The target was a Fic family protein from Prevotellaceae, possibly a single domain of it. The site was a mostly helical surface, with aromatic and small polar side chains at its center and charged ones around the edges.

Target sequence: MDRQGHYRTIGRDERAYRSFVPTPLQDIHLEMDEEMQTLLAQAHERLKNRNLSDMDALQKEEVENSMNLVYGEKKSLALAFFETDDKEDKEDKKRKLDEQNLLQATRFAVERMQKLPISSRLLKDVHWVMMQGEHNERKYPGEMRTSPIWLGTKDDTLATAPFIPPVYEDMAKSIADLENYIHYEEQTDALIMAALIHYQFEMIHPFIDGNGRIGRLLTLLFLMDRNVIQQPVLSLSKNLMSSSFKYFTNIASVEVSGTYEKWVKYFLQQLH

Starting binder sequence: SKKRKKKKKKLQEAYDELEEEYKELVEALDDVDNEGDSEDSEEYRKALEEAIKSVIDELKEVIIAMDEVEKEED

Here is the predicted structure of the unmutated complex.
């Protein structure tokens, strides 16, 4: 059995497809070499020494950068983990609403965490706020999917796509396992956990759309929950835009070879 | 050690070539998406997407080989 998970065959004959079943993060034990320890220390130092003199501007910049990943010109098949966009949704009015929704969803999430732990309920409520508007109605705001999806092109099928996230039963279990990891893991450094959580969430891909925005927001929320950062701003989208090929290839390396350490090292370098 | 170092260099060169091919294909795909919709551009878009999928498959194979070489260092 591979370190990162296994594939489940669904259906028969030419309609058969293989959906991914990720290994729970509870079962992943990282090798802590000297490079990892150095990168970890550097990431903590950068986050501690941030210049946050204009919080509102920084939050709006992160939202704009996040929308550039959603609607950007350089999006590709390798970046399907950010989101699939719809050409009809690229109108300035729709993009502007989605930016406002993401800012509102971020503020909602930070306030809600004072009363609720990070959970599937919180993520659904955040998704509801984030996906308001007529153009998002078919994306099932506030609901995790029950149907299978694929990462690939719009012309792919479940049988042809390069990656099929977990089907509903496996997805539901994997989300529950992820929640338990978030709440109960105490032996692993929070920045390492943030990297693993981001990878795992994106591989589970629990929503029809919006997984990239939720995954990036989840990193922010987790680091706030663990008191690694105290203000609700994290410039993750900008850094991912500048190294998007490495983002994809390091995720792919985990998928094909179970190299969680390479992914964590890459992700730590993106935390500013 | 000498064979392993040469193998790592060859794999890194393959990785770098695939990265460049990937970037060229993505830029071509972006150009087609900005030119509007026609049957010729849609057929070309599909061909670019299939080429990108092929490059991704080759990158995964190179990544597996690179990770295997790293394990041999121990």
């Amino acid at each position: 059995m591979d370190r990162q998970g296994h594939y489940r065959t669904i259906g028969r004959d030419e309609r058969a497809y293989r959906s991914f079943v990720p290994t729970p993060l509870q079962d992943i034990h990282l090798e802590m070499d000297e490079e990892m320890q150095t990168l970890l220390a550097q990431a903590h130092e950068r986050l501690k020494n941030r210049n946050l003199s204009d919080m509102d501007a920084l939050q709006k910049e992160e939202v704009e950068n996040s929308m550039n990943l959603v609607y950007g010109e350089k999006k590709s098949l390798a970046l399907a983990f950010f989101e699939t966009d719809d050409k009809e949704d690229k109108e300035d009015k729709k993009r502007k609403l989605d930016e406002q929704n993401l800012l509102q969803a971020t503020r909602f999430a930070v306030e809600r965490m004072q009363k609720l732990p990070i959970s599937s309920r919180l993520l659904k409520d955040v998704h509801w706020v984030m996906m308001q508007g007529e153009h998002n109605e078919r994306k099932y705001p506030g609901e995790m999917r029950t149907s299978p999806i694929w990462l690939g092109t719009k012309d792919d099928t479940l049988a042809t796509a390069p990656f099929i996230p977990p089907v509903y039963e496996d997805m539901a279990k994997s989300i529950a396992d992820l929640e338990n990891y978030i709440h109960y893991e105490e032996q692993t450094d929070a920045l390492i956990m943030a990297a693993l959580i981001h990878y795992q969430f994106e591989m589970i891909h629990p929503f029809i759309d919006g997984n990239g925005r939720i995954g990036r927001l989840l990193t922010l929320l987790f680091l706030m929950d663990r008191n690694v950062i105290q203000q609700p701003v994290l410039s993750l989208s900008k850094n991912l835009m500048s190294s998007s090929f490495k983002y994809f290839t390091n995720i792919a390396s985990v998928e094909v070879s179970g190299t969680y350490e390479k992914w964590v090292k890459y992700f730590l370098q993106q935390l500013h | 050690s000498k064979k392993r170092k040469k193998k790592k260099k060859k794999l890194q060169e393959a990785y770098d070539e695939l990265e460049e091919e990937y970037k060229e294909l993505v830029e071509a795909l972006d150009d087609v998406d900005n030119e509007g919709d026609s049957e010729d551009s849609e057929e070309y878009r599909k061909a670019l997407e299939e080429a990108i999928k092929s490059v991704i498959d080759e990158l995964k194979e190179v990544i597996i080989a690179m990770d295997e070489v790293e394990k041999e260092e121990d």

The binder was a 74-residue minibinder that faced the site with two helices. Each design made one substitution in the incumbent, the best design so far. All structures and binding outcomes were computed rather than measured.

## I52->T

Binder I52, on helix 2, rested against target L77. I52->T was flagged for a predicted loss of affinity and was dropped. Threonine still reached L77, but it is smaller and carries a hydroxyl, so it probably made a poorer partner for leucine.

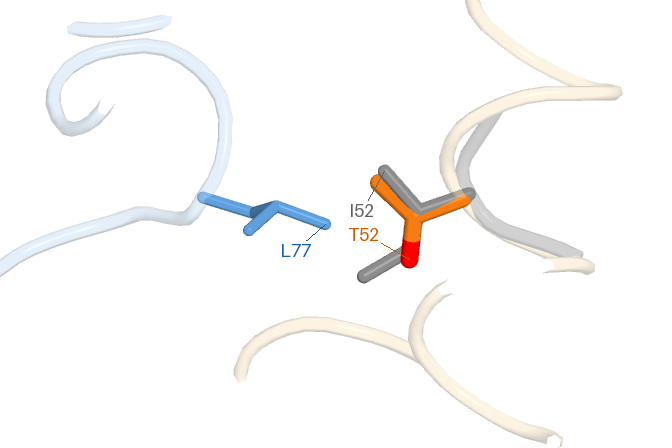
I52->T beside target L77, with the old side chain in gray, the new one in orange and target residues in blue. Throughout, dashed lines are the polar contacts of just the one model drawn; only those that persist from model to model count as bonds in the text.

## I56->L

Binder I56, on helix 2, lay against target A78 and F248. I56->L gave a far better predicted binder and became the incumbent.

Leucine kept F248 and exchanged A78 for target F81. Binder Y22 gained a hydrogen bond to target S244 and binder I63 reached target T249, while binder Y15 lost its hydrogen bond to T249. Leucine branches farther from the backbone than isoleucine, which may have suited the aromatic rings and let the helices settle better.

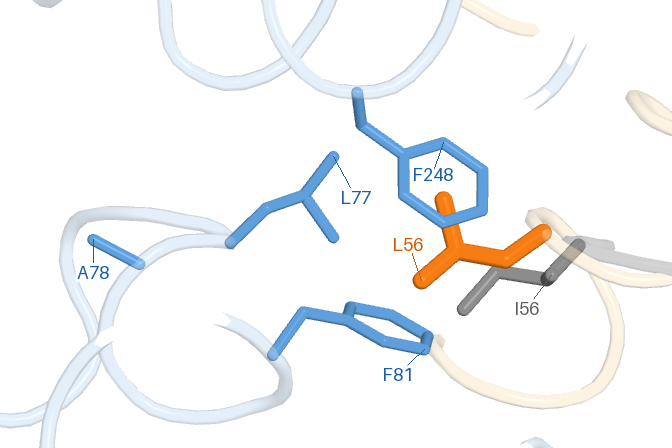
I56->L with target L77, A78, F81 and F248.

## K60->R

Binder K60, on helix 2, ran along target F248, A252 and V256 and formed a salt bridge with E255. With K60->R, the modelled grip on the target loosened sharply, so lysine stayed.

Arginine kept the salt bridge but lost the packing. Binder K53 also left target T153, although binder Y15 regained its bond to T249. The fit of lysine's hydrocarbon stem against the target apparently mattered more than charge alone.

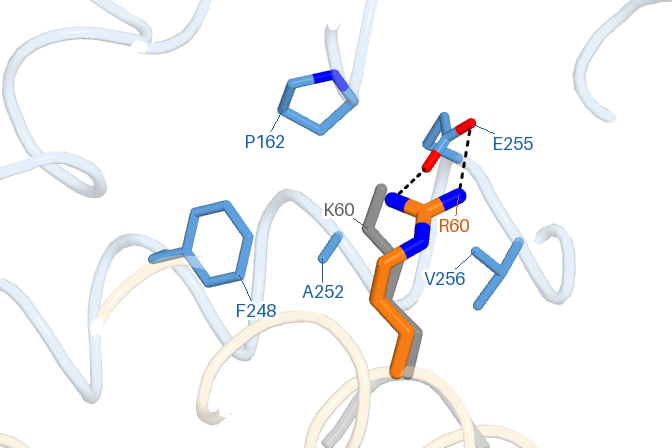
K60->R with target F248, A252, E255 and V256.

## K46->R

Binder K46, on helix 2, touched D155 in a target loop. The K46->R design was predicted to engage the target about as strongly as the incumbent did, and was not kept.

Arginine added a salt bridge with D155. Binder K53 picked up target P162 and the backbone of T160, but both it and binder E49 left target T153. These changes may have offset one another, and an exposed salt bridge often adds little.

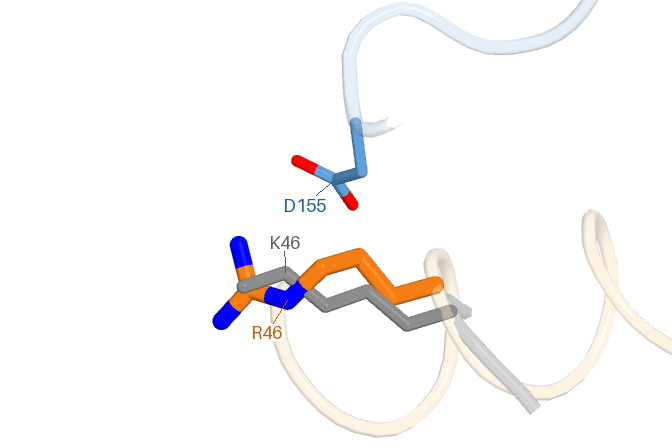
K46->R beside target D155.

## D33->E

Binder D33, on helix 1, had no lasting contact with the target. D33->E was flagged as making little difference to predicted affinity, and the incumbent stood. The longer glutamate reached target K74 and formed a salt bridge with K87. Pairing with flexible lysines at the rim probably repaid little more than the cost of displacing water.

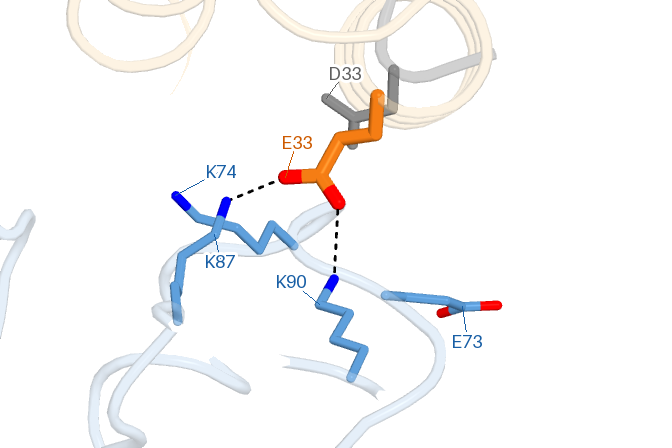
D33->E with target E73, K74, K87 and K90.

## D30->W

Binder D30, on helix 1, only grazed target K74 and K75. D30->W made a much worse binder in the prediction and was discarded.

Tryptophan lay against target E73 and K74. Binder Y22 lost its hydrogen bond to target S244, while binder Y15 recovered its bond to T249. The large ring may have suited this charged patch poorly and nudged helix 1 out of position.

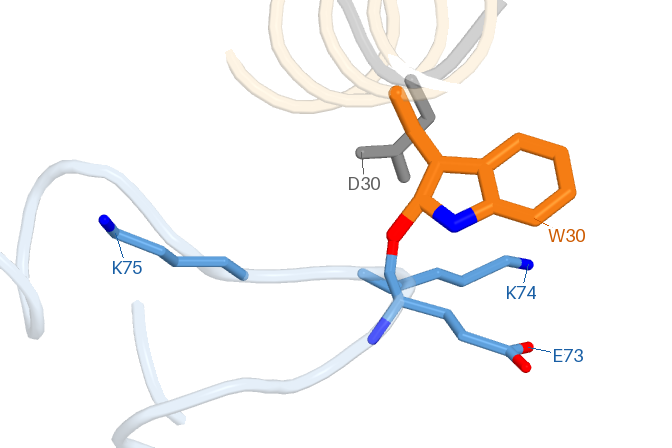
D30->W with target E73, K74 and K75.

## I63->Q

Binder I63, on helix 2, sat against target T249, S253 and V256. The predicted grip of the I63->Q design was far looser, and isoleucine was retained.

The variant could not be placed reliably on the target, so its contacts were unknown. A compact nonpolar side chain plausibly filled the space among these small residues better than a flexible amide needing hydrogen-bond partners.

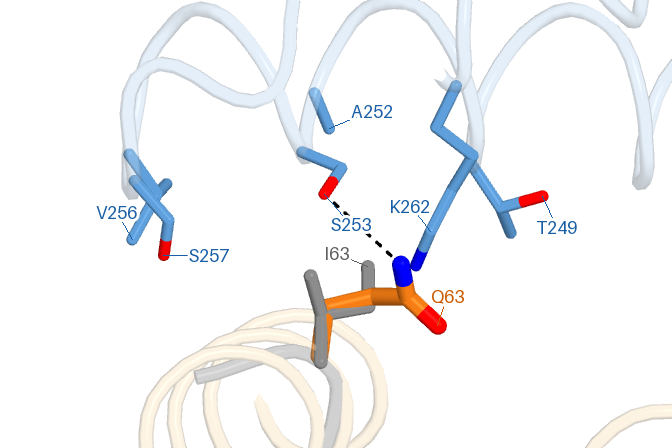
I63->Q with target T249, S253, V256 and their neighbors.

## E19->V

Binder E19, on helix 1, leaned on target F245 and formed a salt bridge with K246. The E19->V design was predicted to engage the target far less strongly than the incumbent did, and was set aside.

No dependable binding arrangement emerged. Valine lacks the reach and charge to pair with K246 and is less favorable in a helix, and any of these could have contributed.

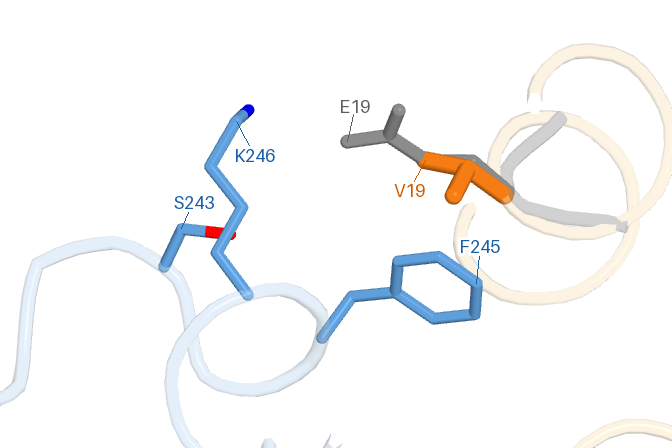
E19->V, laid onto the earlier design's pose, with target S243, F245 and K246.

## K53->E

Binder K53, on helix 2, touched target T153 and formed a salt bridge with D156. K53->E was flagged for a large predicted loss of affinity and was not adopted.

Glutamate touched target P162 but put a negative charge near D156. Binder E49 left target T153, binder E50 was no longer close to D156, and binder D67 left target T259. Turning attraction into repulsion beside this acidic loop was the likely cause.

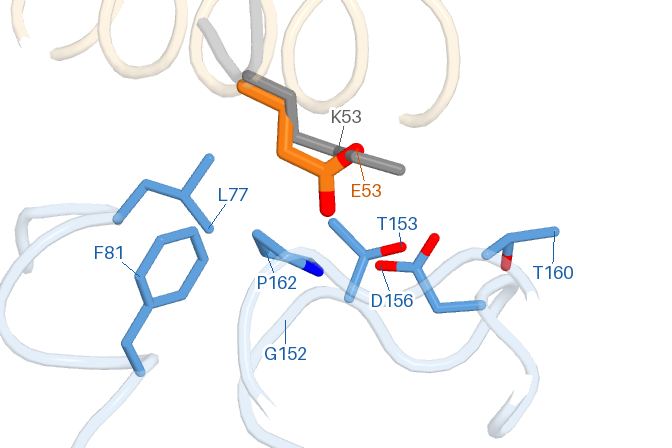
K53->E with target T153, D156, P162 and nearby residues.

## Y15->Q

Binder Y15, on helix 1, packed against target F245 and T249. Y15->Q yielded a far worse computed binder, so tyrosine remained.

Glutamine only brushed those residues. Binder Y22 and D67 lost hydrogen bonds to target S244 and S253, respectively, and binder K53 left target T153. Such scattered losses suggested that the ring helped seat the whole binder.

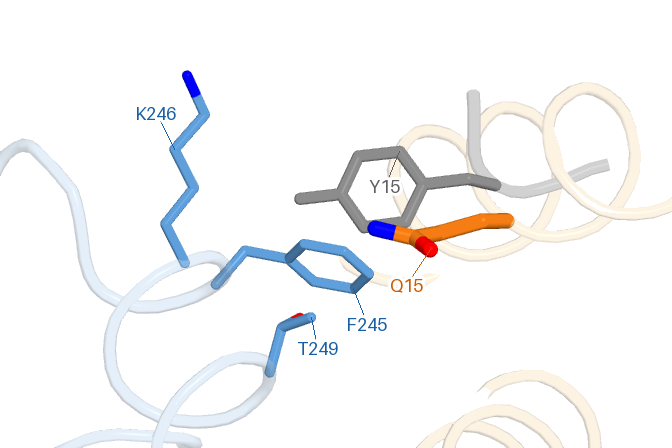
Y15->Q with target F245, K246 and T249.

## D33->S

Binder D33, still aspartate in the incumbent, had no persistent partner on the target. With D33->S, the predicted grip neither tightened nor loosened appreciably, and the incumbent was unchanged. Serine found no steady partner either. Together with D33->E, this suggested that neither length nor charge mattered much at this peripheral position.

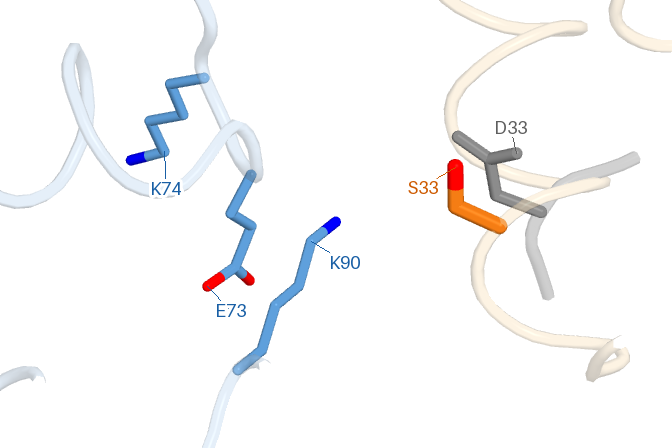
D33->S with target E73, K74 and K90.

## L59->G

Binder L59, on helix 2, packed against target F245 and F248. The L59->G design was predicted to engage the target more strongly than the incumbent did, and replaced it, carrying I56->L along.

Glycine scarcely touched target F245 and T249, and the binder shifted. Binder L18 reached F245, and binder Y15 traded packing on T249 for a hydrogen bond to it and packing on K246. Binder L56 left F248, and binder K60 lost its salt bridge with E255. Glycine usually destabilizes a helix, but removing the side chain may have made room for helix 1 to settle around F245.

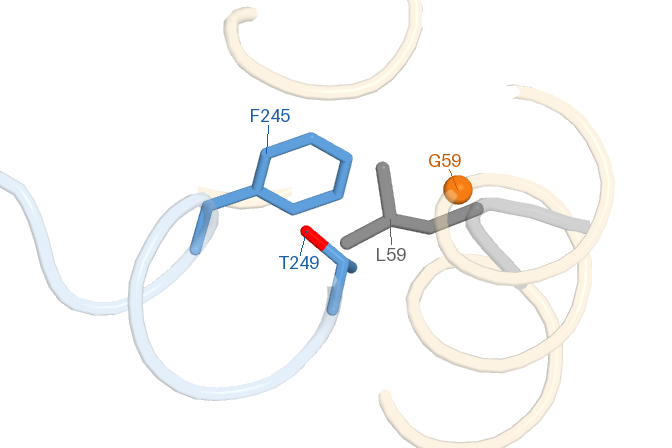
L59->G with target F245 and T249, the old binder laid onto the new pose.

## M66->W

Binder M66, on helix 2, made only glancing contact with target K262. M66->W was flagged for a steep drop in predicted affinity and was dropped. Its placement on the target was too uncertain to read contacts from. Methionine's slight contact did not explain the loss, though a rigid indole may have crowded the interface or the binder's own helices.

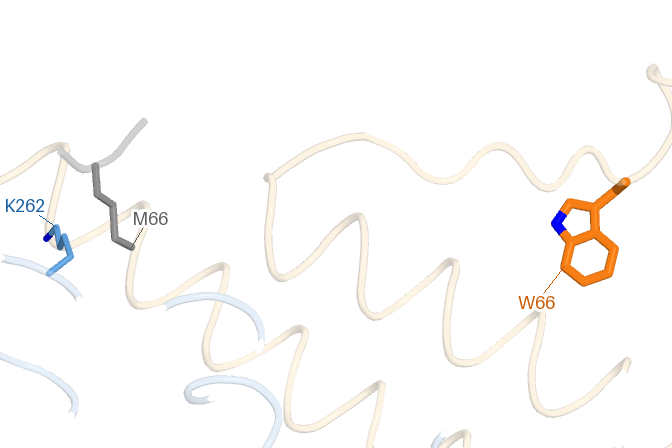
M66->W, laid onto the earlier design's pose, beside target K262.

## L29->K

Binder L29, on helix 1, just brushed target L77. L29->K gave a much worse predicted binder, and leucine stayed. No convincing pose was found. The lost contact seemed too small to account for this, but a charge here may have been unwelcome near L77 or disturbed packing between the binder's helices.

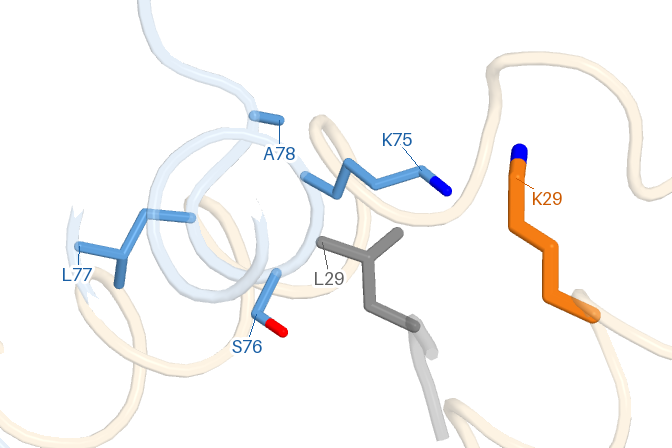
L29->K, laid onto the earlier design's pose, with target K75, S76, L77 and A78.

## E49->F

Binder E49, on helix 2, had no stable target contact in the incumbent. The modelled grip of the E49->F design was about the same, and the substitution was not kept. Phenylalanine settled against target S76 and L77, but the ring perhaps remained too exposed for that contact to add much.

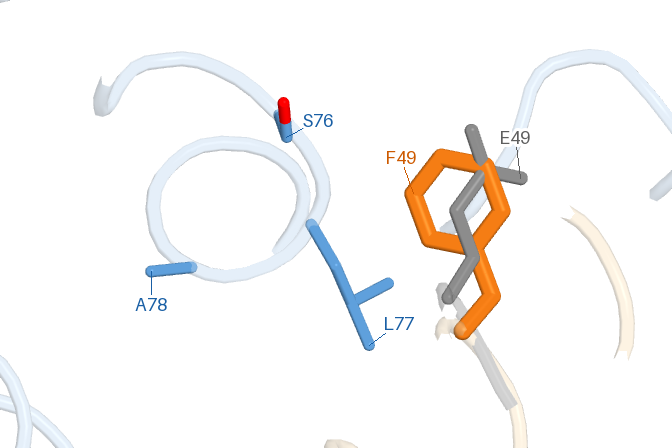
E49->F with target S76, L77 and A78.

## What the predictions favored

The best design overall combined I56->L and L59->G, and was predicted to bind far better than the starting design, with a confidently modelled interface.

Final binder sequence: SKKRKKKKKKLQEAYDELEEEYKELVEALDDVDNEGDSEDSEEYRKALEEAIKSVLDEGKEVIIAMDEVEKEED

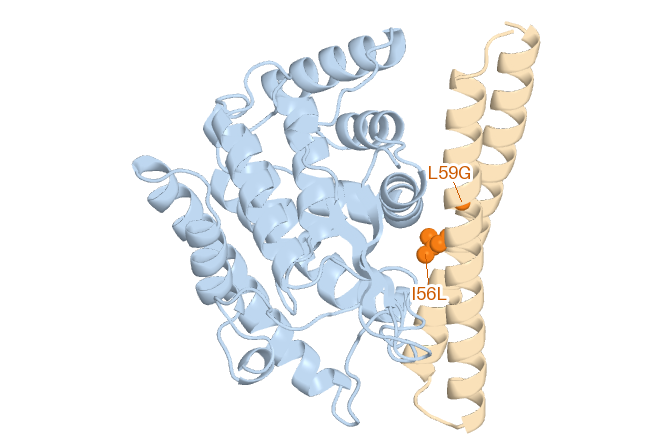
The whole final complex, with the target in pale blue, the binder in pale orange and the positions that differ from the start as orange spheres.

The predictions favored a close fit around target F245 and along the helix that follows it. Binder Y15, L18, E19, Y22 and L56 all packed against F245. Y15 also hydrogen-bonded to target T249 and N250, Y22 bonded to S244, and E19 paired with K246. This region favored an aromatic ring at binder position 15, a long acidic side chain at 19, leucine over isoleucine at 56, and glycine over leucine at 59.

Farther along, binder K60, I63 and I64 covered the target surface around S253 and V256, while binder D67 and E70 met target K262. Lysine was preferred to arginine at 60, and nonpolar isoleucine to glutamine at 63.

The predictions argued against polar or charged replacements for binder I52 and L29, an acid at 53 facing target D156, and tryptophan at 30 or 66. Extra rim contacts from binder positions 33, 46 and 49 brought no clear predicted benefit, so shape at the center appeared to matter more than added contacts at the edge.